The target was a DUF3077 domain-containing protein from an unclassified Pseudomonas.

Target sequence: MEGDDNVGEAKAVTAGELVIILGQYHSAIARLGSGIISLSGALKHSEDVDVKQAADEAWVKLNEFIDCMEGVADGLNALTQKKEA

Starting minibinder sequence: MSEEIKTIEAYIEQTEDDIEDLEEKIESADEEQRELIENFINAKDAFKEFYENAAEIIEEEEA

Modelled complex:
């Protein structure tokens, strides 16, 4: 008999279900990133010092966000490549 | 074609559209802004690659 340790199993989640949820979250975050890029780019040269400073700060945060997103994508792709090896 | 695969293909198409939009913004961007936008495009391209691979894997499981 295989699988003697059947203790505490929750409902199984398929890879497809995870990808769909991940894609929804990614899409939402991508919308915010694109919107902030457009807004801060338009305001970067404002004559209002407070507006320009806010746009500059948003640009710094965008760099951090993009680094994180690249790391997530790299990790996900590494998982798919291990199956090919 | 399953509903999941169609959804993932919609993610791919949205990502391609986002990349195209960002490429248009590069034309008016200064050098510092261009570098950031290019990095964002690279991240989106990596996600697109993941979606393409994920769709292929799911398609084979459904066969």
């Amino acid at each position: 008999m295989e699988g003697d340790d059947n203790v505490g199993e929750a409902k199984a989640v398929t890879a497809g279900e995870l990808v769909i949820i991940l894609g929804q979250y990614h899409s939402a975050i991508a919308r915010l990133g694109s919107g902030i890029i457009s807004l801060s780019g338009a305001l970067k040269h404002s004559e209002d010092v407070d507006v320009k400073q806010a746009a500059d700060e948003a640009w710094v945060k965008l760099n951090e966000f993009i680094d994180c997103m690249e790391g997530v994508a790299d990790g996900l792709n590494a998982l798919t490549q291990k199956k090919e090896a | 074609m399953s509903e999941e695969i169609k959804t993932i293909e919609a993610y791919i198409e949205q990502t391609e559209d986002d990349i195209e939009d960002l490429e248009e913004k590069i034309e008016s961007a200064d050098e510092e802004q261009r570098e950031l936008i290019e990095n964002f495009i690279n991240a989106k391209d990596a996600f697109k690659e993941f979606y393409e691979n994920a769709a292929e894997i799911i398609e084979e499981e459904e066969a």

All structures and binding outcomes described here were predicted computationally rather than measured.

## Candidate 1: N39R

With N39R, the binder was predicted to bind about as tightly as the starting design, which served as the template. Binder N39, on helix 2, only grazed target I66. The longer arginine lay against I66, hydrogen-bonded to target N63 and formed salt bridges with target D67 and E70. These complementary contacts brought no clear benefit, and the change was not retained.

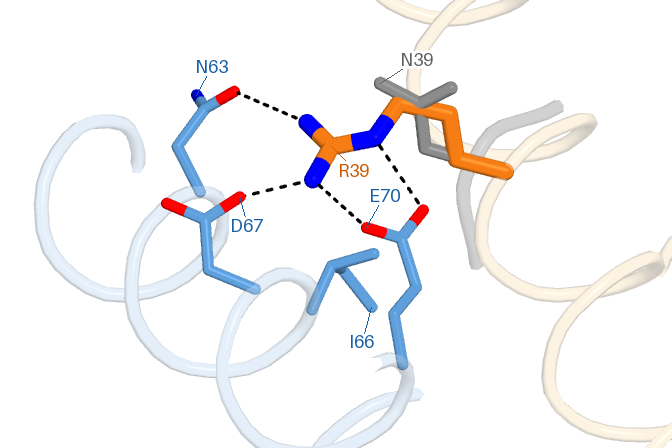
N39R with target N63, I66, D67 and E70, showing the old side chain in gray, the new one in orange and target residues in blue. Throughout, dashed lines are the polar contacts of just the one model drawn; the discussion ignores those that don't recur across predictions.

## Candidate 2: F40I and A46F

Together, F40I and A46F appeared to hurt predicted binding severely. On helix 2 of the template, F40 rested against target G33, I37, F65 and I66, while the A46 backbone hydrogen-bonded to target N77. The candidate could not be placed reliably on the target, so its contacts offered no explanation and neither change could be singled out. Both were discarded.

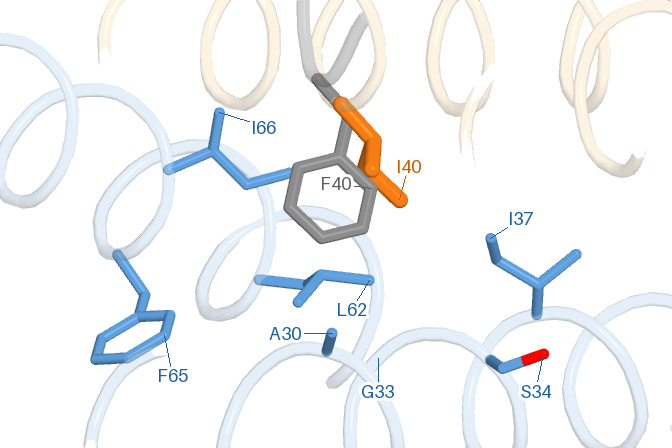
F40I with target A30, G33, S34, I37, L62, F65 and I66.

## Candidate 3: I8Y

Modelled binding by the I8Y candidate trailed that of the template. Binder I8, on helix 1, contacted target V19 and I20, whereas tyrosine kept only V19. Binder E4 also lost target G16 and I20, and binder Y11 lost its hydrogen bond to the target Q24 backbone. The bulky ring may have disturbed the seating of helix 1, and I8 was kept.

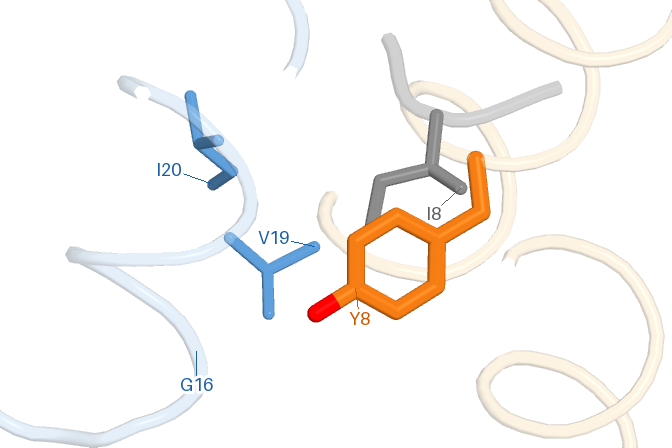
I8Y beside target G16, V19 and I20.

## Candidate 4: D18S

D18S was computed to be an affinity-neutral change. On binder helix 1, it exchanged a salt bridge to target R31 for a glancing contact with target S34, and binder I58 lost contact with target G16. The salt bridge therefore seemed dispensable, although the template stayed as it was.

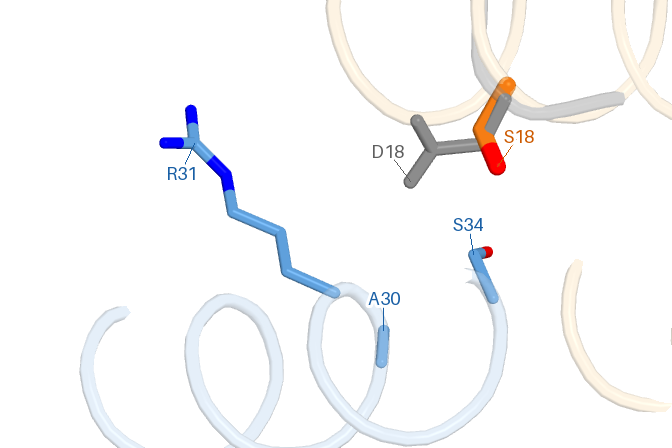
D18S near target A30, R31 and S34.

## Candidate 5: E4A and F50Y

The binder carrying E4A and F50Y was predicted to bind far more loosely than the template. On helix 1, E4 had lain against target G16 and I20, but alanine scarcely reached I20. On helix 2, Y50 preserved the phenylalanine's contacts with target V19, L76 and T80 and its backbone hydrogen bond to target N77. Binder I8 and N53 lost target I20 and T80, respectively. Reduced packing or a hydroxyl in nonpolar surroundings could have been responsible, and neither change was kept.

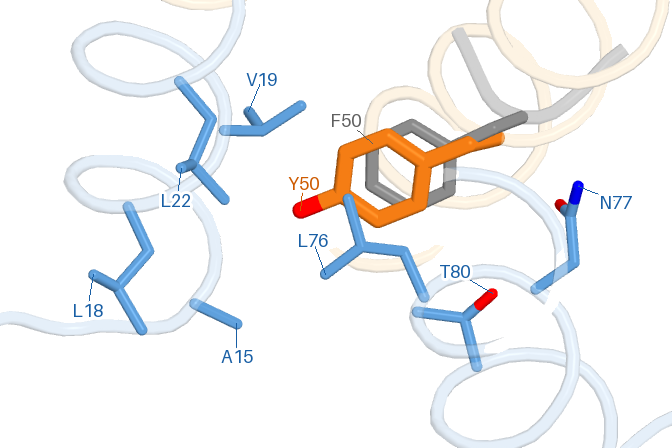
F50Y among target residues including V19, L22, L76, N77 and T80.

## Candidate 6: E49Q

E49Q seemed to leave predicted binding unaltered. Glutamate and glutamine at this helix 2 position both made only marginal contact with target N77, suggesting that the charge mattered little there. A hydrogen bond appeared between binder N53 and target T80 without evident benefit, and the change was not adopted.

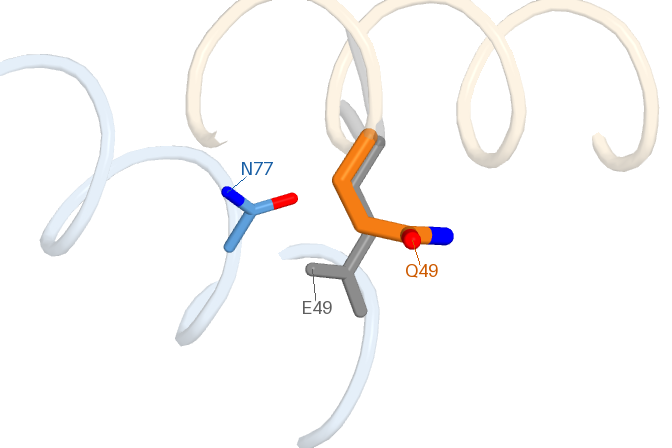
E49Q beside target N77.

## Candidate 7: E32R and L36G

Predicted binding with E32R and L36G resembled that of the template. Binder L36, on helix 2, had nestled among target I37, W59, L62, N63 and I66, and glycine gave up nearly all of that packing. Binder E32 had only brushed target K44 and W59, whereas arginine lay against W59 and formed a salt bridge with target D56. The gain may have offset the loss, but neither change was tested alone. The template was retained.

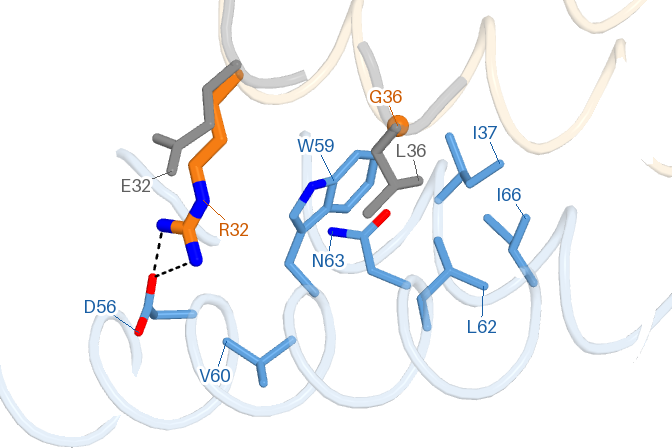
L36G and E32R with target residues including I37, D56, W59, N63 and I66.

## Candidate 8: Y11K and A46G

The combination of Y11K and A46G reduced computed affinity. Binder Y11, on helix 1, had covered target I20 and G23 and hydrogen-bonded to the backbone of target I20 and Q24. Lysine kept only the G23 contact. Binder G46 preserved the backbone hydrogen bond to target N77, although glycine tends to destabilize helices. Either change could have contributed, and both were dropped.

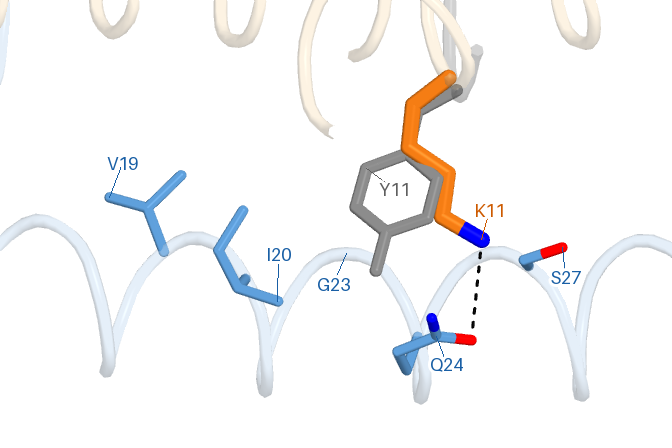
Y11K with target V19, I20, G23, Q24 and S27.

## Candidate 9: F47L and I57W

With F47L and I57W, both on helix 2, binding was expected to be much weaker than that of the template. Binder F47 had spanned target H26, M69, V72 and A73, whereas leucine met only target H26 and S27. Binder W57 kept target T80 and added A15, G16, V19 and K83, but binder E4, T7 and I8 lost contacts in that region. The leucine may have underfilled its site, or the tryptophan may have crowded helix 1. The pair was rejected.

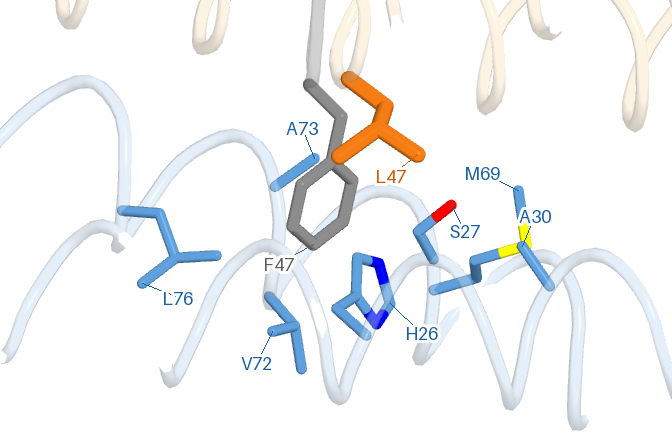
F47L among target residues including H26, S27, M69, V72 and A73.

## Candidate 10: A43G

A43G appeared neutral for modelled binding. Binder A43, on helix 2, had touched target E70, while glycine only skimmed target A73. Binder F47 gained contact with target L76. The alanine methyl group apparently offered little net advantage, but its removal was not carried forward.

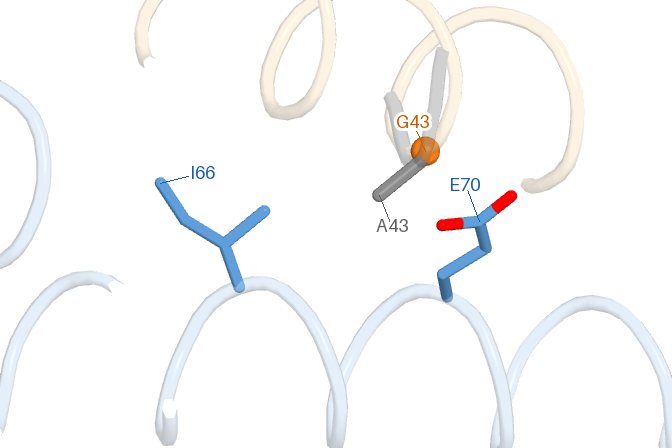
A43G near target I66 and E70.

## Candidate 11: F40I and A46P

Computed binding with F40I and A46P fell behind that of the template. Binder I40 retained target I37 and I66 but lost G33 and F65, which the aromatic ring had reached. Binder P46 added target A73 and kept the backbone hydrogen bond to target N77, while binder I8, Y11 and L36 each lost some contact. Both candidates containing F40I fared poorly, consistent with a preference for phenylalanine, although proline could also have strained helix 2. Neither change was kept.

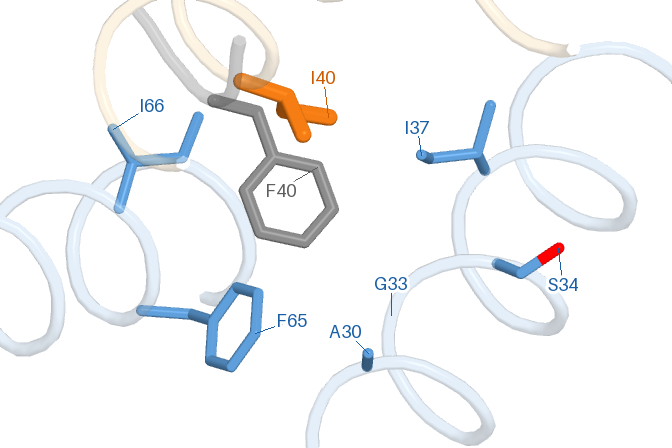
F40I with target A30, G33, S34, I37, F65 and I66.

## Candidate 12: D30E

D30E was an affinity-neutral change in the prediction. Binder D30, in the loop between the helices, lay just within reach of target K44 and H45. The longer glutamate formed a salt bridge with K44 and both touched and hydrogen-bonded to H45. Competition from water may have limited the value of these polar contacts, and the template was unchanged.

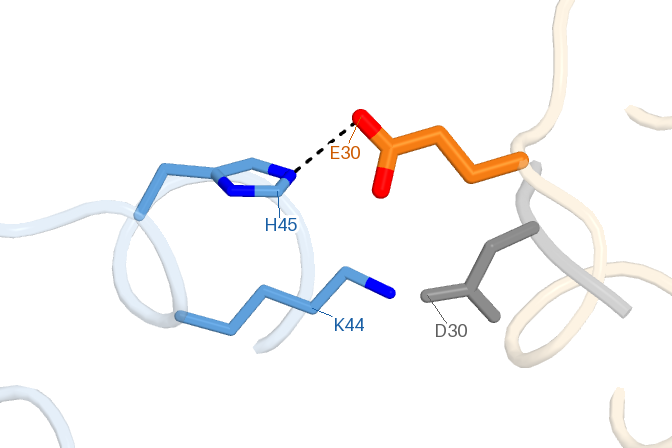
D30E beside target K44 and H45.

## Candidate 13: A46L and F50H

The A46L and F50H candidate was predicted to bind more loosely than the template. Binder L46 added contact with target E70, while binder H50 kept target L76 but lost V19 and T80. Both backbones still hydrogen-bonded to target N77. The smaller, more polar histidine plausibly suited this largely hydrophobic patch less well, though its effect was not isolated. Both changes were set aside.

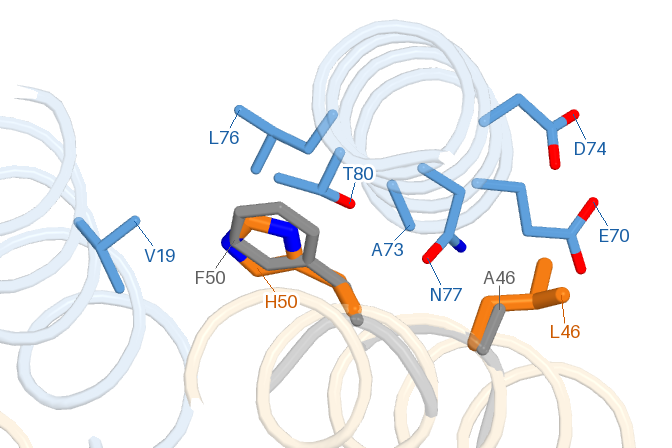
F50H and A46L with target residues including V19, E70, L76, N77 and T80.

## Candidate 14: I37L

I37L appeared to help predicted binding. The binder's isoleucine, on helix 2, had made only slight contact with target I37, whereas leucine settled against it. Moving the side-chain branch away from the backbone may have improved the hydrophobic fit, and leucine also tends to favor helices. Although binder F40 lost contact with target G33, this candidate became the template.

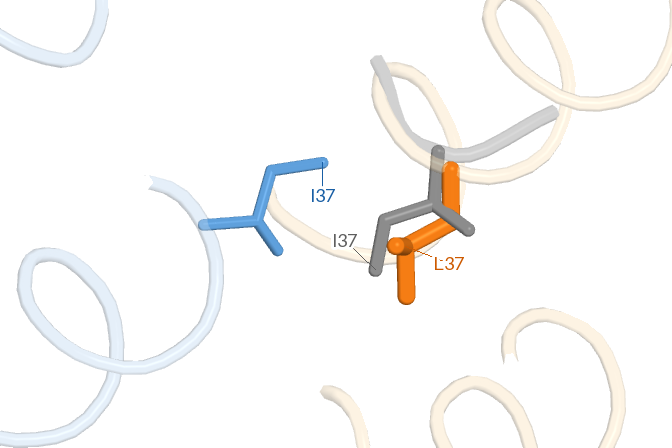
Binder change I37L beside the target's own I37.

## Candidate 15: E4K and L36Y

Modelled binding with E4K and L36Y fell far short of that of the I37L template. Binder K4 kept target G16 and I20 and added E17. Binder Y36 retained target W59 and N63 but lost the aliphatic I37, L62 and I66, and binder F40 lost target M69. The tyrosine may have fitted poorly where leucine had sat, although a cost from the charge reversal at binder position 4 could not be excluded. Neither change was adopted.

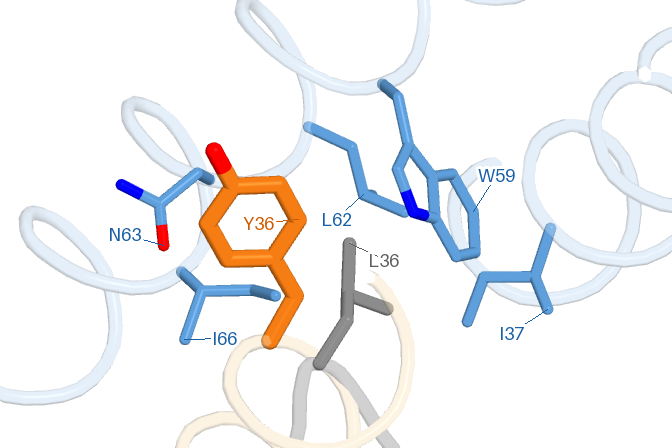
L36Y with target I37, W59, L62, N63 and I66.

## Candidate 16: Q33E and A43V

Together, Q33E and A43V enhanced computed affinity over the I37L template. On helix 2, binder E33 kept the glutamine's contact with target W59 and also lay against target K44, forming a salt bridge. Binder V43 touched target M69 and E70, as alanine had in the template, while binder F40 lost M69 and binder E49 lost target N77. Charge pairing, fuller packing by valine or both may have produced the gain. Both changes were carried forward.

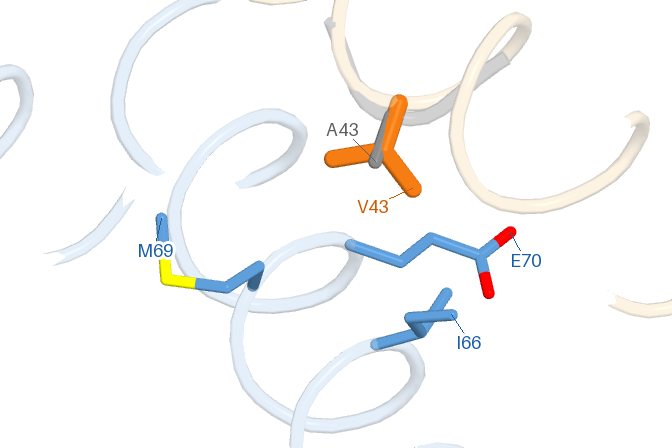
A43V with target I66, M69 and E70.

## Final design and target preferences

The best design combined Q33E, I37L and A43V. Its predicted binding was far better than that of the starting design, and its interface was modelled with confidence.

Final sequence: MSEEIKTIEAYIEQTEDDIEDLEEKIESADEEERELLENFINVKDAFKEFYENAAEIIEEEEA

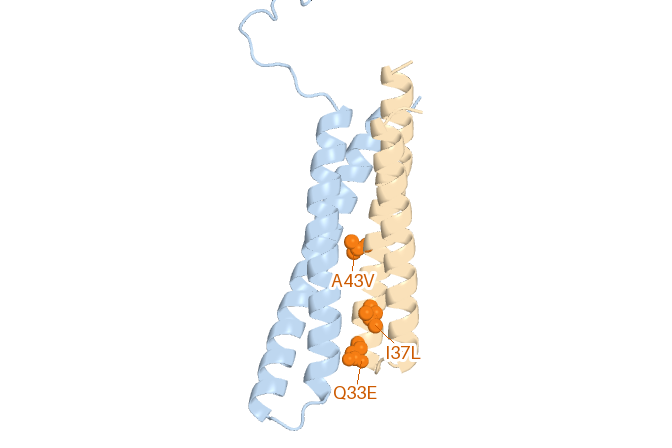
The final complex, with the target in pale blue, the binder in pale orange and the side chains that differ from the start as orange spheres.

The predictions favored a hydrophobic face on binder helix 2, with F40 against target I37, F65 and I66, F47 against target H26, M69, V72 and A73, and F50 against target V19, L22, L76 and T80. Binder L36 extended this face toward target W59. On helix 1, they favored retaining E4, the aliphatic I8 and the hydrogen-bonding ring of Y11 along the target stretch from G16 to Q24.

Predicted gains came from conservative changes: leucine at binder position 37, although its packing against target I37 was no longer evident in the final complex, and an acidic residue at 33 facing target K44 combined with a small branched one at 43. Adding salt bridges at binder position 30 or 39, or removing the one at 18, made little difference.

The predictions disfavored tyrosine at binder position 8. With less certainty, because these changes came in pairs, they also argued against aliphatic replacements for F40 or F47, more polar rings at 50, tyrosine at 36, lysine at 11, and alanine or lysine at 4.